Side-chain substitutions in a minibinder for a periplasmic heavy metal sensor

The target is a bacterial periplasmic heavy metal sensor.

Target sequence: MQRICRLVLFALLAPLVAAAQHQHSPYAGQQRRSLKALSPAEIQMYHEGHGMGLAKAAELNHYPGPKHVLELAQQLELSAAQSAQTQKAYDKMHAQAVRLGKLIVANEQALDSLFAAQKITASQLRTLVTAIATWQGELRLTHLQAHLEMKEILSSAQVAKYDELRGYAKGAPPQHHQKMH

Starting binder sequence: EDDSGYTDEQIEAMYQQALRENEELLAKLAKGMLDNGFSDKETKTIIKSERKRMNAKARKKYYG

This is the structural model for those sequences.
């Protein structure tokens, strides 16, 4: 009876020491995701048709986006015609962005499943990677195209006002935001 | 040149293997589409179109 208690105590101490190893991978913990390459936040952004920074080249170069133009419609003094045109541009862009985002996630899920099966071929890999790249390009084009349309709807004065309201006319943000005091 | 390295039977086997690989991929894609909110009808329509495209590419690769 005392021999059993001594063996249990020694065995408990040995596994605890062995388990003190460290993980250094930035991916540690992500192996448990059902879709490992995308975070839940990224999947949600795709599903909801968020911009995901895809239109920054237009937004920051005086091509406003329809979403924020609608949010600023009163301040920009949009006409009834401009409001209707902007809503139409937004609805078209958003519907297509949601559809393409869901296709991208579906293709990423197929890629993950083929790797998980341990039998992915070079041909399958090329097909899925090419499809994902194609849909990512179409998604970015969908957002950028909407900004192109907005430039045709708005006057140059409205574009300048948009940039002012969005803070683009004033330059860099205040340095106070980077202090941790 | 007769020493191309593949018989007609070997080419057919490679083509049929490519078709099987395409079906495996399409099954995974169909599941991904259903999991991401595509209807059964829309999934079947897209998978049918993708199968046609992928299998035509495989045929062109092996039979010109």
């Amino acid at each position: 009876m005392q021999r059993i208690c001594r063996l249990v105590l020694f065995a408990l101490l040995a596994p605890l020491v062995a388990a003190a190893q460290h993980q250094h991978s930035p991916y540690a913990g992500q192996q448990r995701r059902s879709l490992k390459a995308l975070s839940p936040a990224e999947i949600q952004m795709y599903h909801e048709g968020h911009g995901m920074g895809l239109a920054k080249a237009a937004e920051l170069n005086h091509y406003p986006g329809p979403k924020h133009v609608l949010e600023l419609a009163q301040q920009l003094e949009l006409s009834a015609a401009q409001s209707a045109q902007t809503q139409k541009a937004y609805d078209k862009m958003h519907a297509q962005a949601v559809r393409l985002g869901k296709l991208i996630v579906a293709n990423e899920q197929a890629l993950d499943s083929l790797f998980a099966a341990q039998k992915i071929t070079a041909s399958q890999l090329r097909t899925l990677v090419t499809a994902i790249a194609t849909w990512q390009g179409e998604l970015r084009l969908t957002h950028l195209q909407a900004h192109l349309e907005m430039k045709e709807i708005l006057s140059s004065a409205q574009v300048a006002k948009y940039d002012e309201l969005r803070g683009y006319a004033k330059g860099a943000p205040p340095q106070h935001h980077q202090k941790m005091h | 040149e007769d020493d191309s390295g593949y018989t007609d039977e070997q080419i057919e086997a490679m083509y049929q293997q490519a078709l099987r690989e395409n079906e495996e991929l399409l099954a995974k894609l169909a599941k991904g589409m259903l999991d991401n909110g595509f209807s059964d009808k829309e999934t079947k329509t897209i998978i049918k179109s993708e199968r046609k495209r992928m299998n035509a590419k495989a045929r062109k690769k092996y039979y010109g």

All structures and binding effects described here are computed predictions, not measurements.

1. The first variant changes Lys28 to Ile in the binder's first helix, where the lysine rests against target Ala110, Ser113 and Leu114. Put simply, the binder is predicted to stick about as tightly as before. Isoleucine keeps Ala110 and Leu114 but gives up Ser113. Binder Glu24 and Leu25 lose touch with Leu114, while binder Phe38 reaches target Arg99. The lysine's charge appears dispensable, but the starting design remains the best so far.

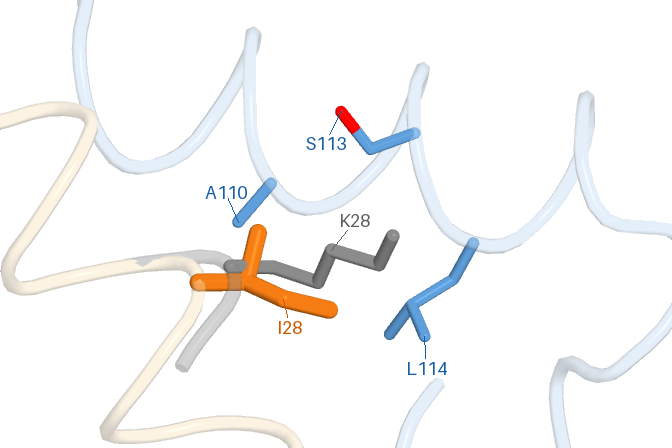
Lys28 to Ile beside target Ala110, Ser113 and Leu114, with the old side chain gray, the new one orange and target residues blue. Only one of the repeated predictions is pictured each time, with dashes for its possible hydrogen bonds; some don't hold up in repeat predictions, and the text doesn't count them.

2. This variant combines Leu29 to Gly with Phe38 to Gln. The binder's leucine lies against target Ala106 and Asn107, and its phenylalanine, in the loop between the helices, against Lys102 and Leu103. For this pair, the predicted affinity declines, and no reliable bound arrangement emerges. Both substitutions remove nonpolar surface, and glycine may also loosen the helix, so either could be responsible.

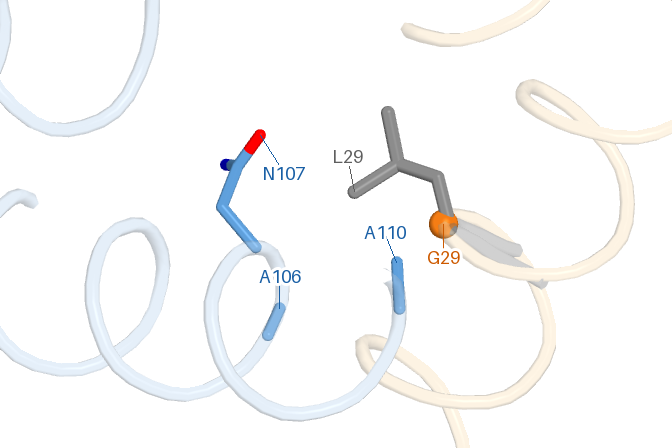
Leu29 to Gly, laid onto the earlier design's pose, near target Ala106, Asn107 and Ala110.

3. Next come Gly32 to Tyr and Phe38 to Trp. The binder's glycine, in the first helix, only grazes target Ala106 and Gln109, while Phe38 meets Lys102 and Leu103. The computed outcome is a less stable complex. The binder's placement becomes uncertain, perhaps because one or both larger side chains crowd the target helix.

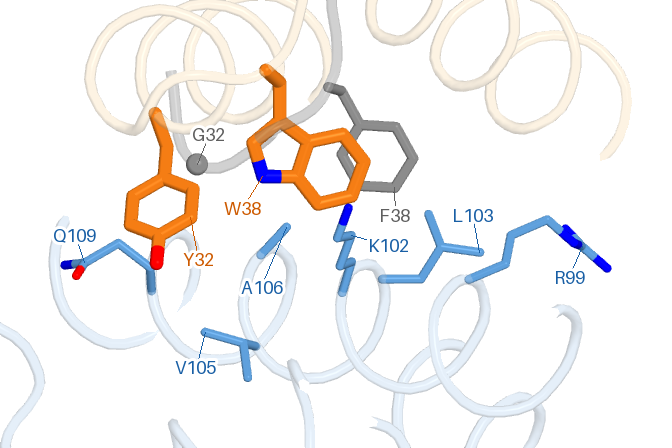
Gly32 to Tyr and Phe38 to Trp, with target Arg99, Lys102, Leu103, Val105, Ala106 and Gln109.

4. Lys28 to Thr returns to the binder position facing target Ala110, Ser113 and Leu114. In short, the binder is expected to hold on much as before. Threonine touches only Ala110, and binder Phe38 again picks up target Arg99. The lysine's wider reach seems to bring little net benefit. The starting design stays.

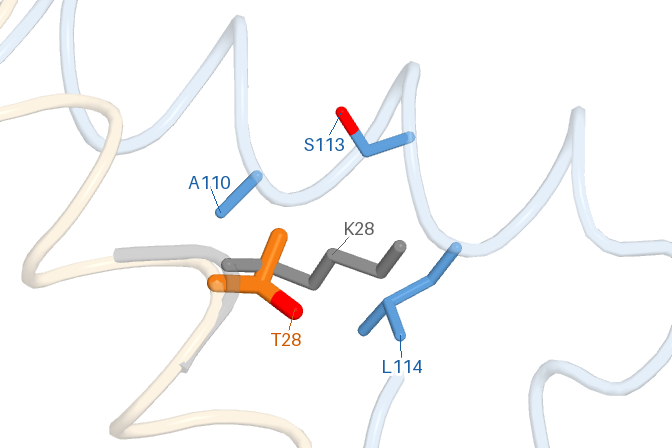
Lys28 to Thr beside target Ala110, Ser113 and Leu114.

5. Phe38 to Asp replaces the binder ring that leans on target Lys102 and Leu103. For this variant, the modelled affinity falls, and no binding mode is well defined. A carboxylate might seem suited to the target's nearby Arg99 and Lys102, but any attraction apparently fails to repay the lost nonpolar packing.

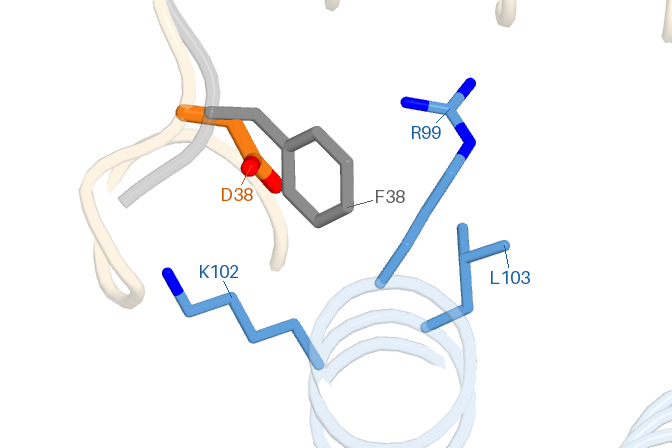
Phe38 to Asp, laid onto the earlier design's pose, near target Arg99, Lys102 and Leu103.

6. Ile46 to Phe alters a residue in the binder's second helix that only brushes target Arg99. The predicted outcome is a far more stable complex. The new ring settles against target Leu103 and Trp135, and binder Phe38 gains contact with Arg99. The longer, aromatic side chain probably reaches a hydrophobic patch that isoleucine leaves uncovered. This becomes the best design so far.

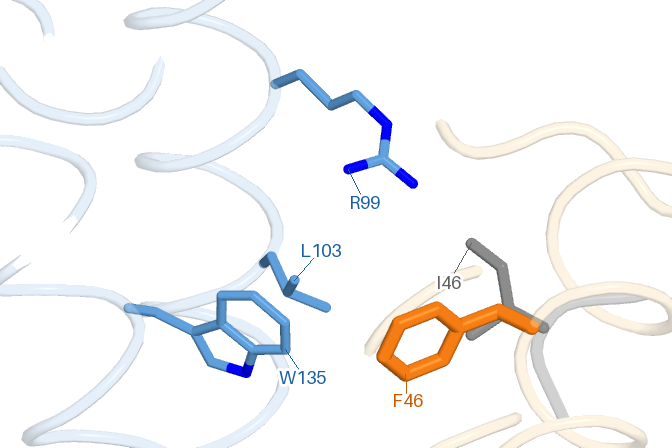
Ile46 to Phe with target Arg99, Leu103 and Trp135.

7. With Phe46 in place, Lys57 to Gln changes a second-helix binder residue that has no lasting contact with the target. Put simply, the binder is predicted to stick less tightly. Glutamine makes no lasting contact either, yet the binder shifts: its Met33 leaves target Ala106, and its Asp35 loses a hydrogen bond to target Gln109. Local contacts do not explain the shift, and Lys57 stays.

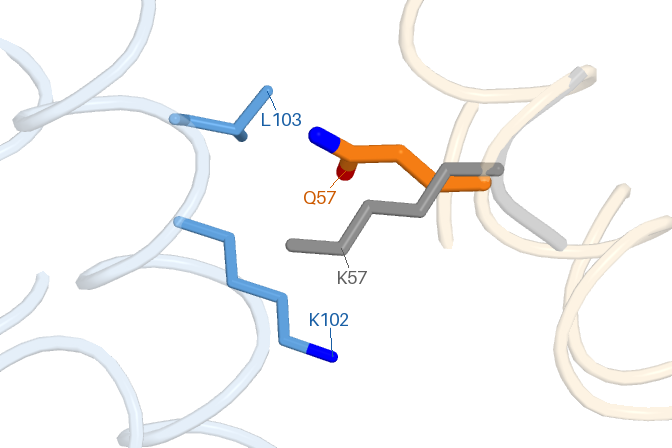
Lys57 to Gln, with the old binder laid onto the new pose and target Lys102 and Leu103 drawn.

8. Phe38 to Tyr adds a hydroxyl to the binder ring that now touches target Arg99, Lys102 and Leu103. For this variant, the computed affinity drops sharply. Tyrosine keeps those neighbors and forms a hydrogen bond to the Arg99 backbone, but the bond from binder Asp35 to target Gln109 disappears. Accommodating the hydroxyl and stripping its water may cost more than the new bond returns.

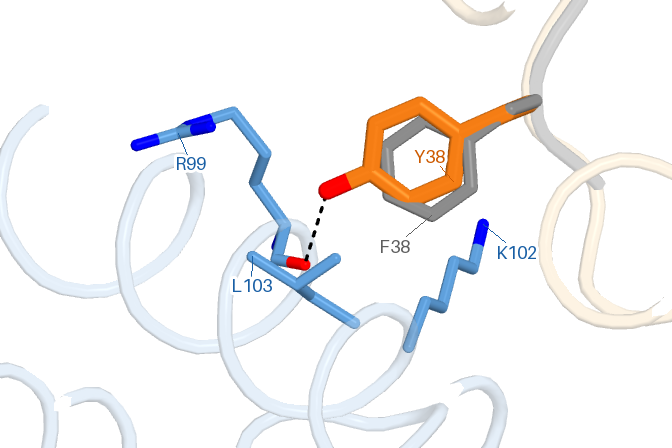
Phe38 to Tyr with target Arg99, Lys102 and Leu103.

9. Leu29 to Gln is paired with Asn36 to Ser in the binder's first helix. Leu29 contacts target Ala106 and Asn107, while Asn36 hydrogen-bonds to target His47 and Gln109 and touches Val105. The modelled outcome is a greatly destabilized complex, with no dependable pose. Glutamine makes a nonpolar contact polar, and serine may be too short for asparagine's bonds, but their effects cannot be separated.

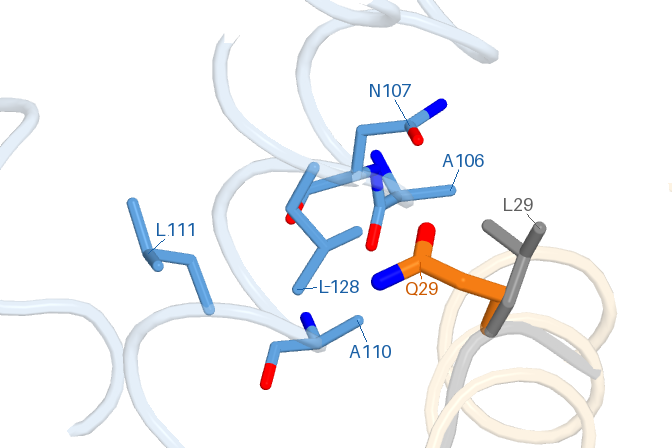
Leu29 to Gln, laid onto the earlier design's pose, among target Ala106, Asn107, Ala110, Leu111 and Leu128.

10. Asn36 to Gln lengthens the binder side chain that meets target His47, Val105 and Gln109, and Glu50 to Thr changes a second-helix residue with no regular target partner. In plain terms, the binder is expected to hold less tightly. Gln36 preserves the contacts, hydrogen bonds included, and adds target Ala106. Binder Asp35 gains packing against Gln109, and Thr50 remains unengaged. These contacts do not account for the decline, which could stem from either substitution.

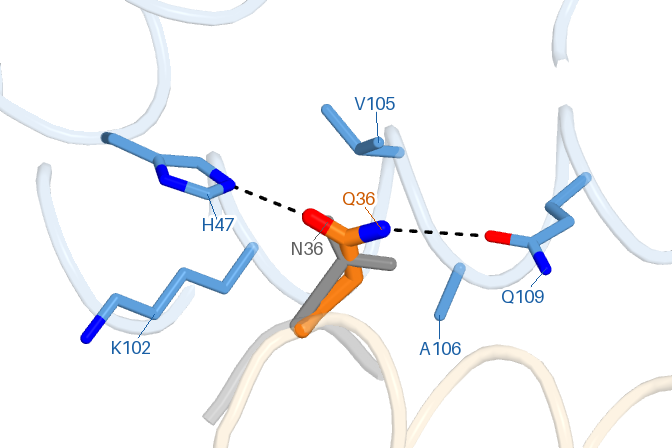
Asn36 to Gln with target His47, Lys102, Val105, Ala106 and Gln109.

11. Phe38 to Val puts a branched aliphatic group where the binder's ring spans target Arg99, Lys102 and Leu103. For this variant, the predicted affinity declines steeply. Valine reaches only Lys102, and binder Asp35 loses its hydrogen bond to target Gln109. Hydrophobicity alone seems insufficient without the ring's size and shape.

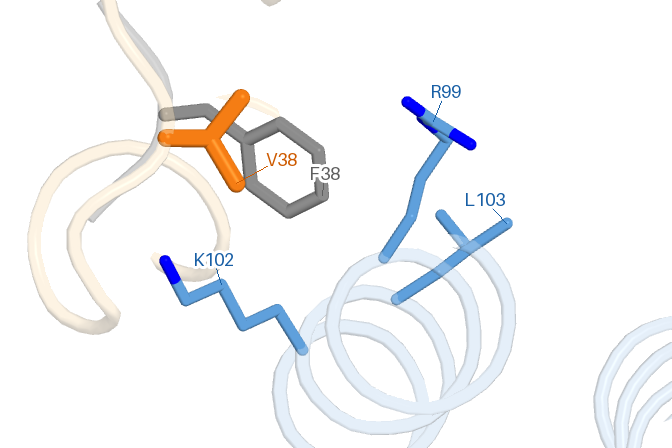
Phe38 to Val with target Arg99, Lys102 and Leu103.

12. Phe38 to Asn offers an amide to the same target residues, Arg99, Lys102 and Leu103. The computed outcome is a much less stable complex, and the binder cannot be placed with confidence. A small polar group is probably a poor partner for leucine and the hydrocarbon stems of arginine and lysine.

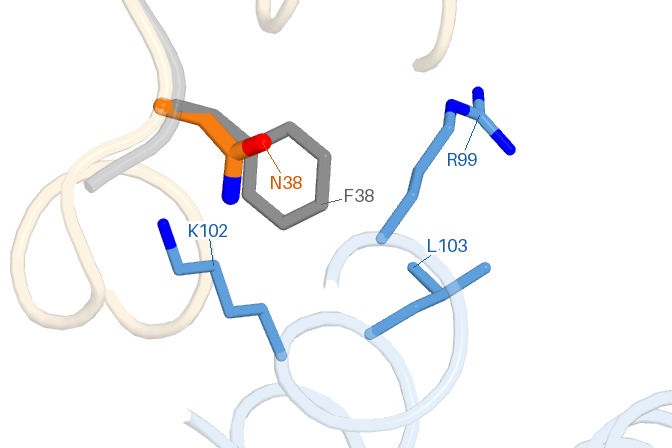
Phe38 to Asn, laid onto the earlier design's pose, near target Arg99, Lys102 and Leu103.

13. Leu29 to Tyr enlarges the binder residue lying against target Ala106 and Asn107. Put simply, the binder is predicted to stick far less tightly. No trustworthy pose is available, but a rigid ring with a polar tip plausibly fits badly in a space that accommodates leucine.

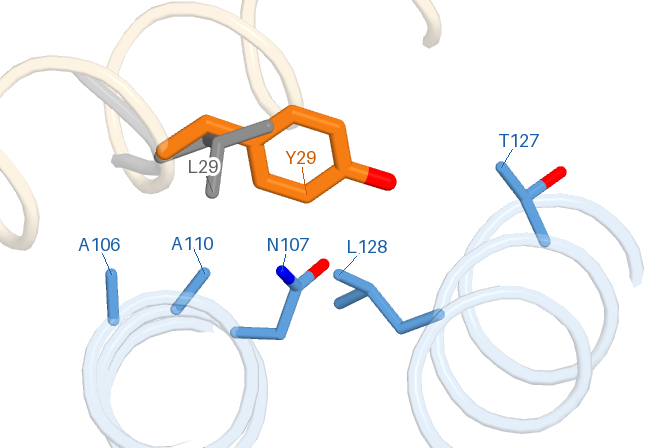
Leu29 to Tyr, laid onto the earlier design's pose, among target Ala106, Asn107, Ala110, Thr127 and Leu128.

14. Phe46 to Tyr and Met54 to Leu both alter the binder's second helix, where Phe46 sits against target Leu103 and Trp135, and Met54 against Thr127. For this pair, the modelled affinity improves. Tyr46 retains the ring's packing and adds a hydrogen bond to Trp135, while Leu54 maintains the Thr127 contact. The new bond, the less flexible leucine or both may contribute. Both substitutions pass into the best design so far.

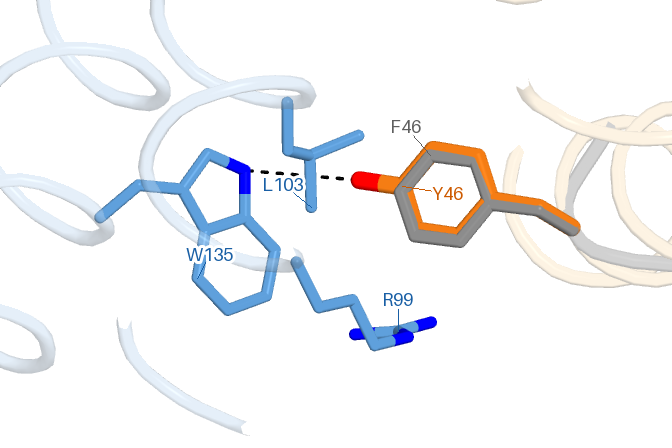
Phe46 to Tyr with target Arg99, Leu103 and Trp135.

15. Asn36 to Arg accompanies Phe38 to Ile. The binder's asparagine engages target His47, Val105 and Gln109, and its phenylalanine covers Arg99, Lys102 and Leu103. The expected outcome is a strongly destabilized complex, whose geometry is uncertain. Arginine may be too bulky for the asparagine's site, and isoleucine may share valine's shortcomings, though neither is tested alone.

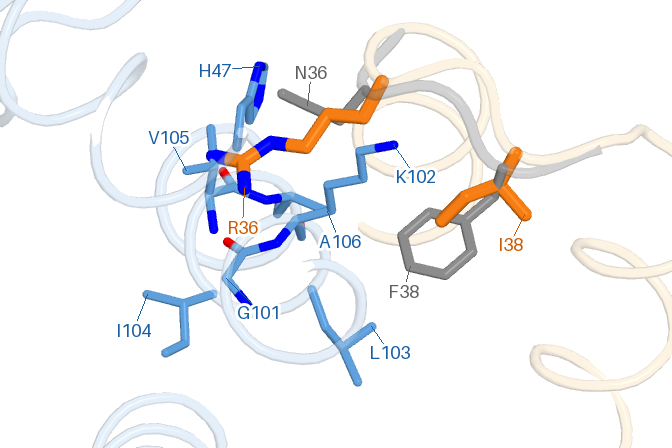
Asn36 to Arg and Phe38 to Ile, laid onto the earlier design's pose, near target His47 and Gly101 through Ala106.

16. Gly32 to Ala adds a methyl group where the binder's first helix skims target Ala106 and Gln109. In short, the binder is predicted to hold far less tightly, and it finds no convincing bound position. Alanine usually stabilizes a helix better than glycine, so the likely difficulty is steric: the binder and target helices may pass too closely to admit a side chain.

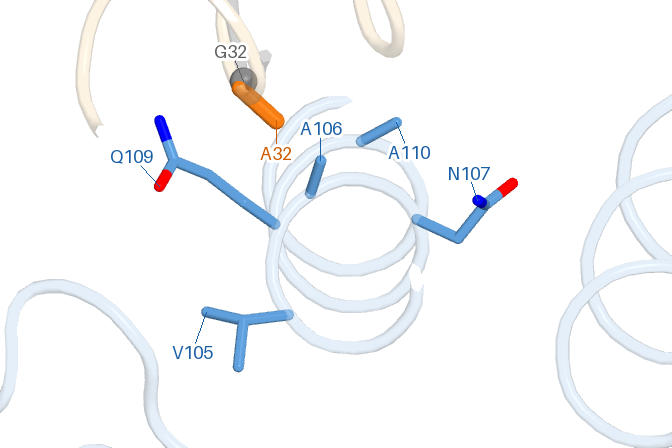
Gly32 to Ala, laid onto the earlier design's pose, facing target Val105, Ala106, Asn107, Gln109 and Ala110.

17. Leu54 to Asp introduces a charge where the binder touches target Thr127. For this variant, the computed affinity declines. Aspartate scarcely reaches Thr127, and binder Glu24 loses its hydrogen bond to target Gln124. Methionine and leucine both make the Thr127 contact, which suggests that it calls for a longer, nonpolar side chain. Leu54 is retained.

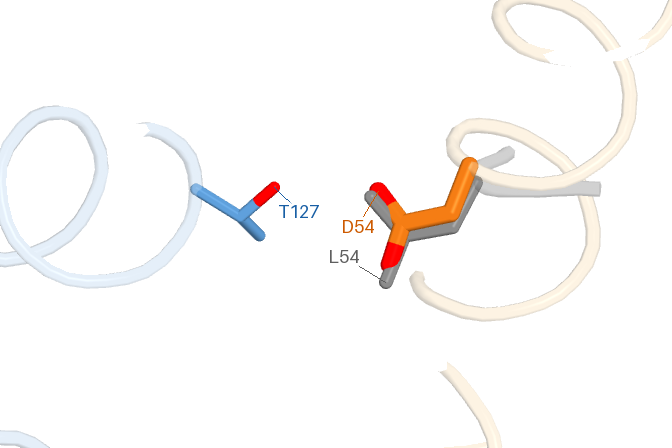
Leu54 to Asp beside target Thr127.

18. Lys28 to Ala trims the binder side chain that lies across target Ala110, Ser113 and Leu114. The predicted outcome is a more stable complex. Alanine keeps Ala110 and Leu114 but not Ser113, and binder Glu24 no longer touches Leu114, so added contacts are not the explanation. Nor is charge removal alone, since isoleucine and threonine made little difference, albeit in the starting design. Alanine's small size and stronger preference for a helix may be what counts. The substitution is kept.

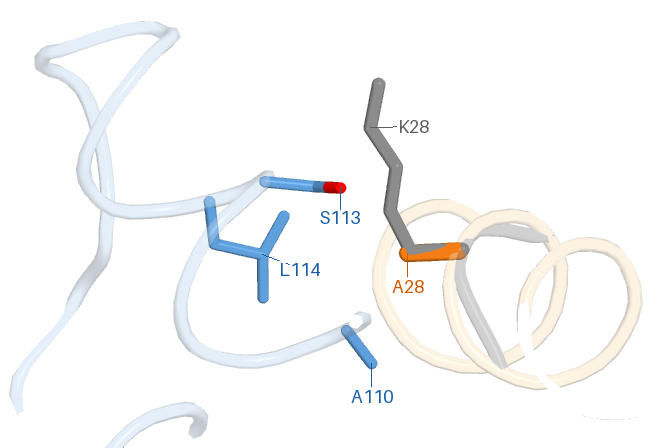
Lys28 to Ala beside target Ala110, Ser113 and Leu114.

The best design overall is variant 18, which differs from the start by Lys28 to Ala, Ile46 to Tyr and Met54 to Leu. It is predicted to bind far better than the starting design, and its interface is modelled with confidence.

Final binder sequence: EDDSGYTDEQIEAMYQQALRENEELLAALAKGMLDNGFSDKETKTYIKSERKRLNAKARKKYYG

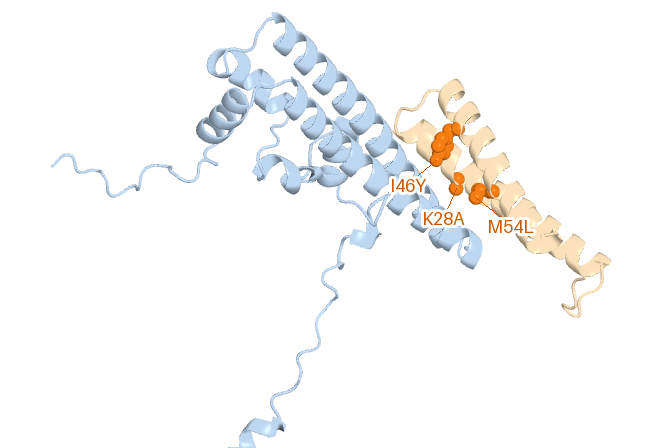
The whole final complex, with the target pale blue, the binder pale orange and the substituted side chains Ala28, Tyr46 and Leu54 as orange spheres.

Against this target, the predictions favor a pair of aromatic binder residues around target Leu103. Position 46 benefits from phenylalanine or tyrosine, whose ring also reaches target Trp135. The tyrosine's hydrogen bond is absent from the final model, so packing looks like the more dependable feature. Position 38 favors phenylalanine against target Arg99, Lys102 and Leu103. Smaller, polar or charged replacements fare worse there, and so does tyrosine.

Along the binder's first helix, the predictions favor a close fit: alanine at 28, leucine at 29, glycine at 32 and asparagine at 36, the last bonding to target His47 and Gln109. Binder Met33 and Asp35 support this stretch, and Glu21, Glu24 and Leu25 meet the target around Gln124, although none of these is varied. In the second helix, a nonpolar residue such as leucine at 54 suits target Thr127, and lysine is preferred to glutamine at 57. The models argue against added bulk at 29 or 32, aspartate at 54, and giving up Phe38 for the sake of an extra hydrogen bond.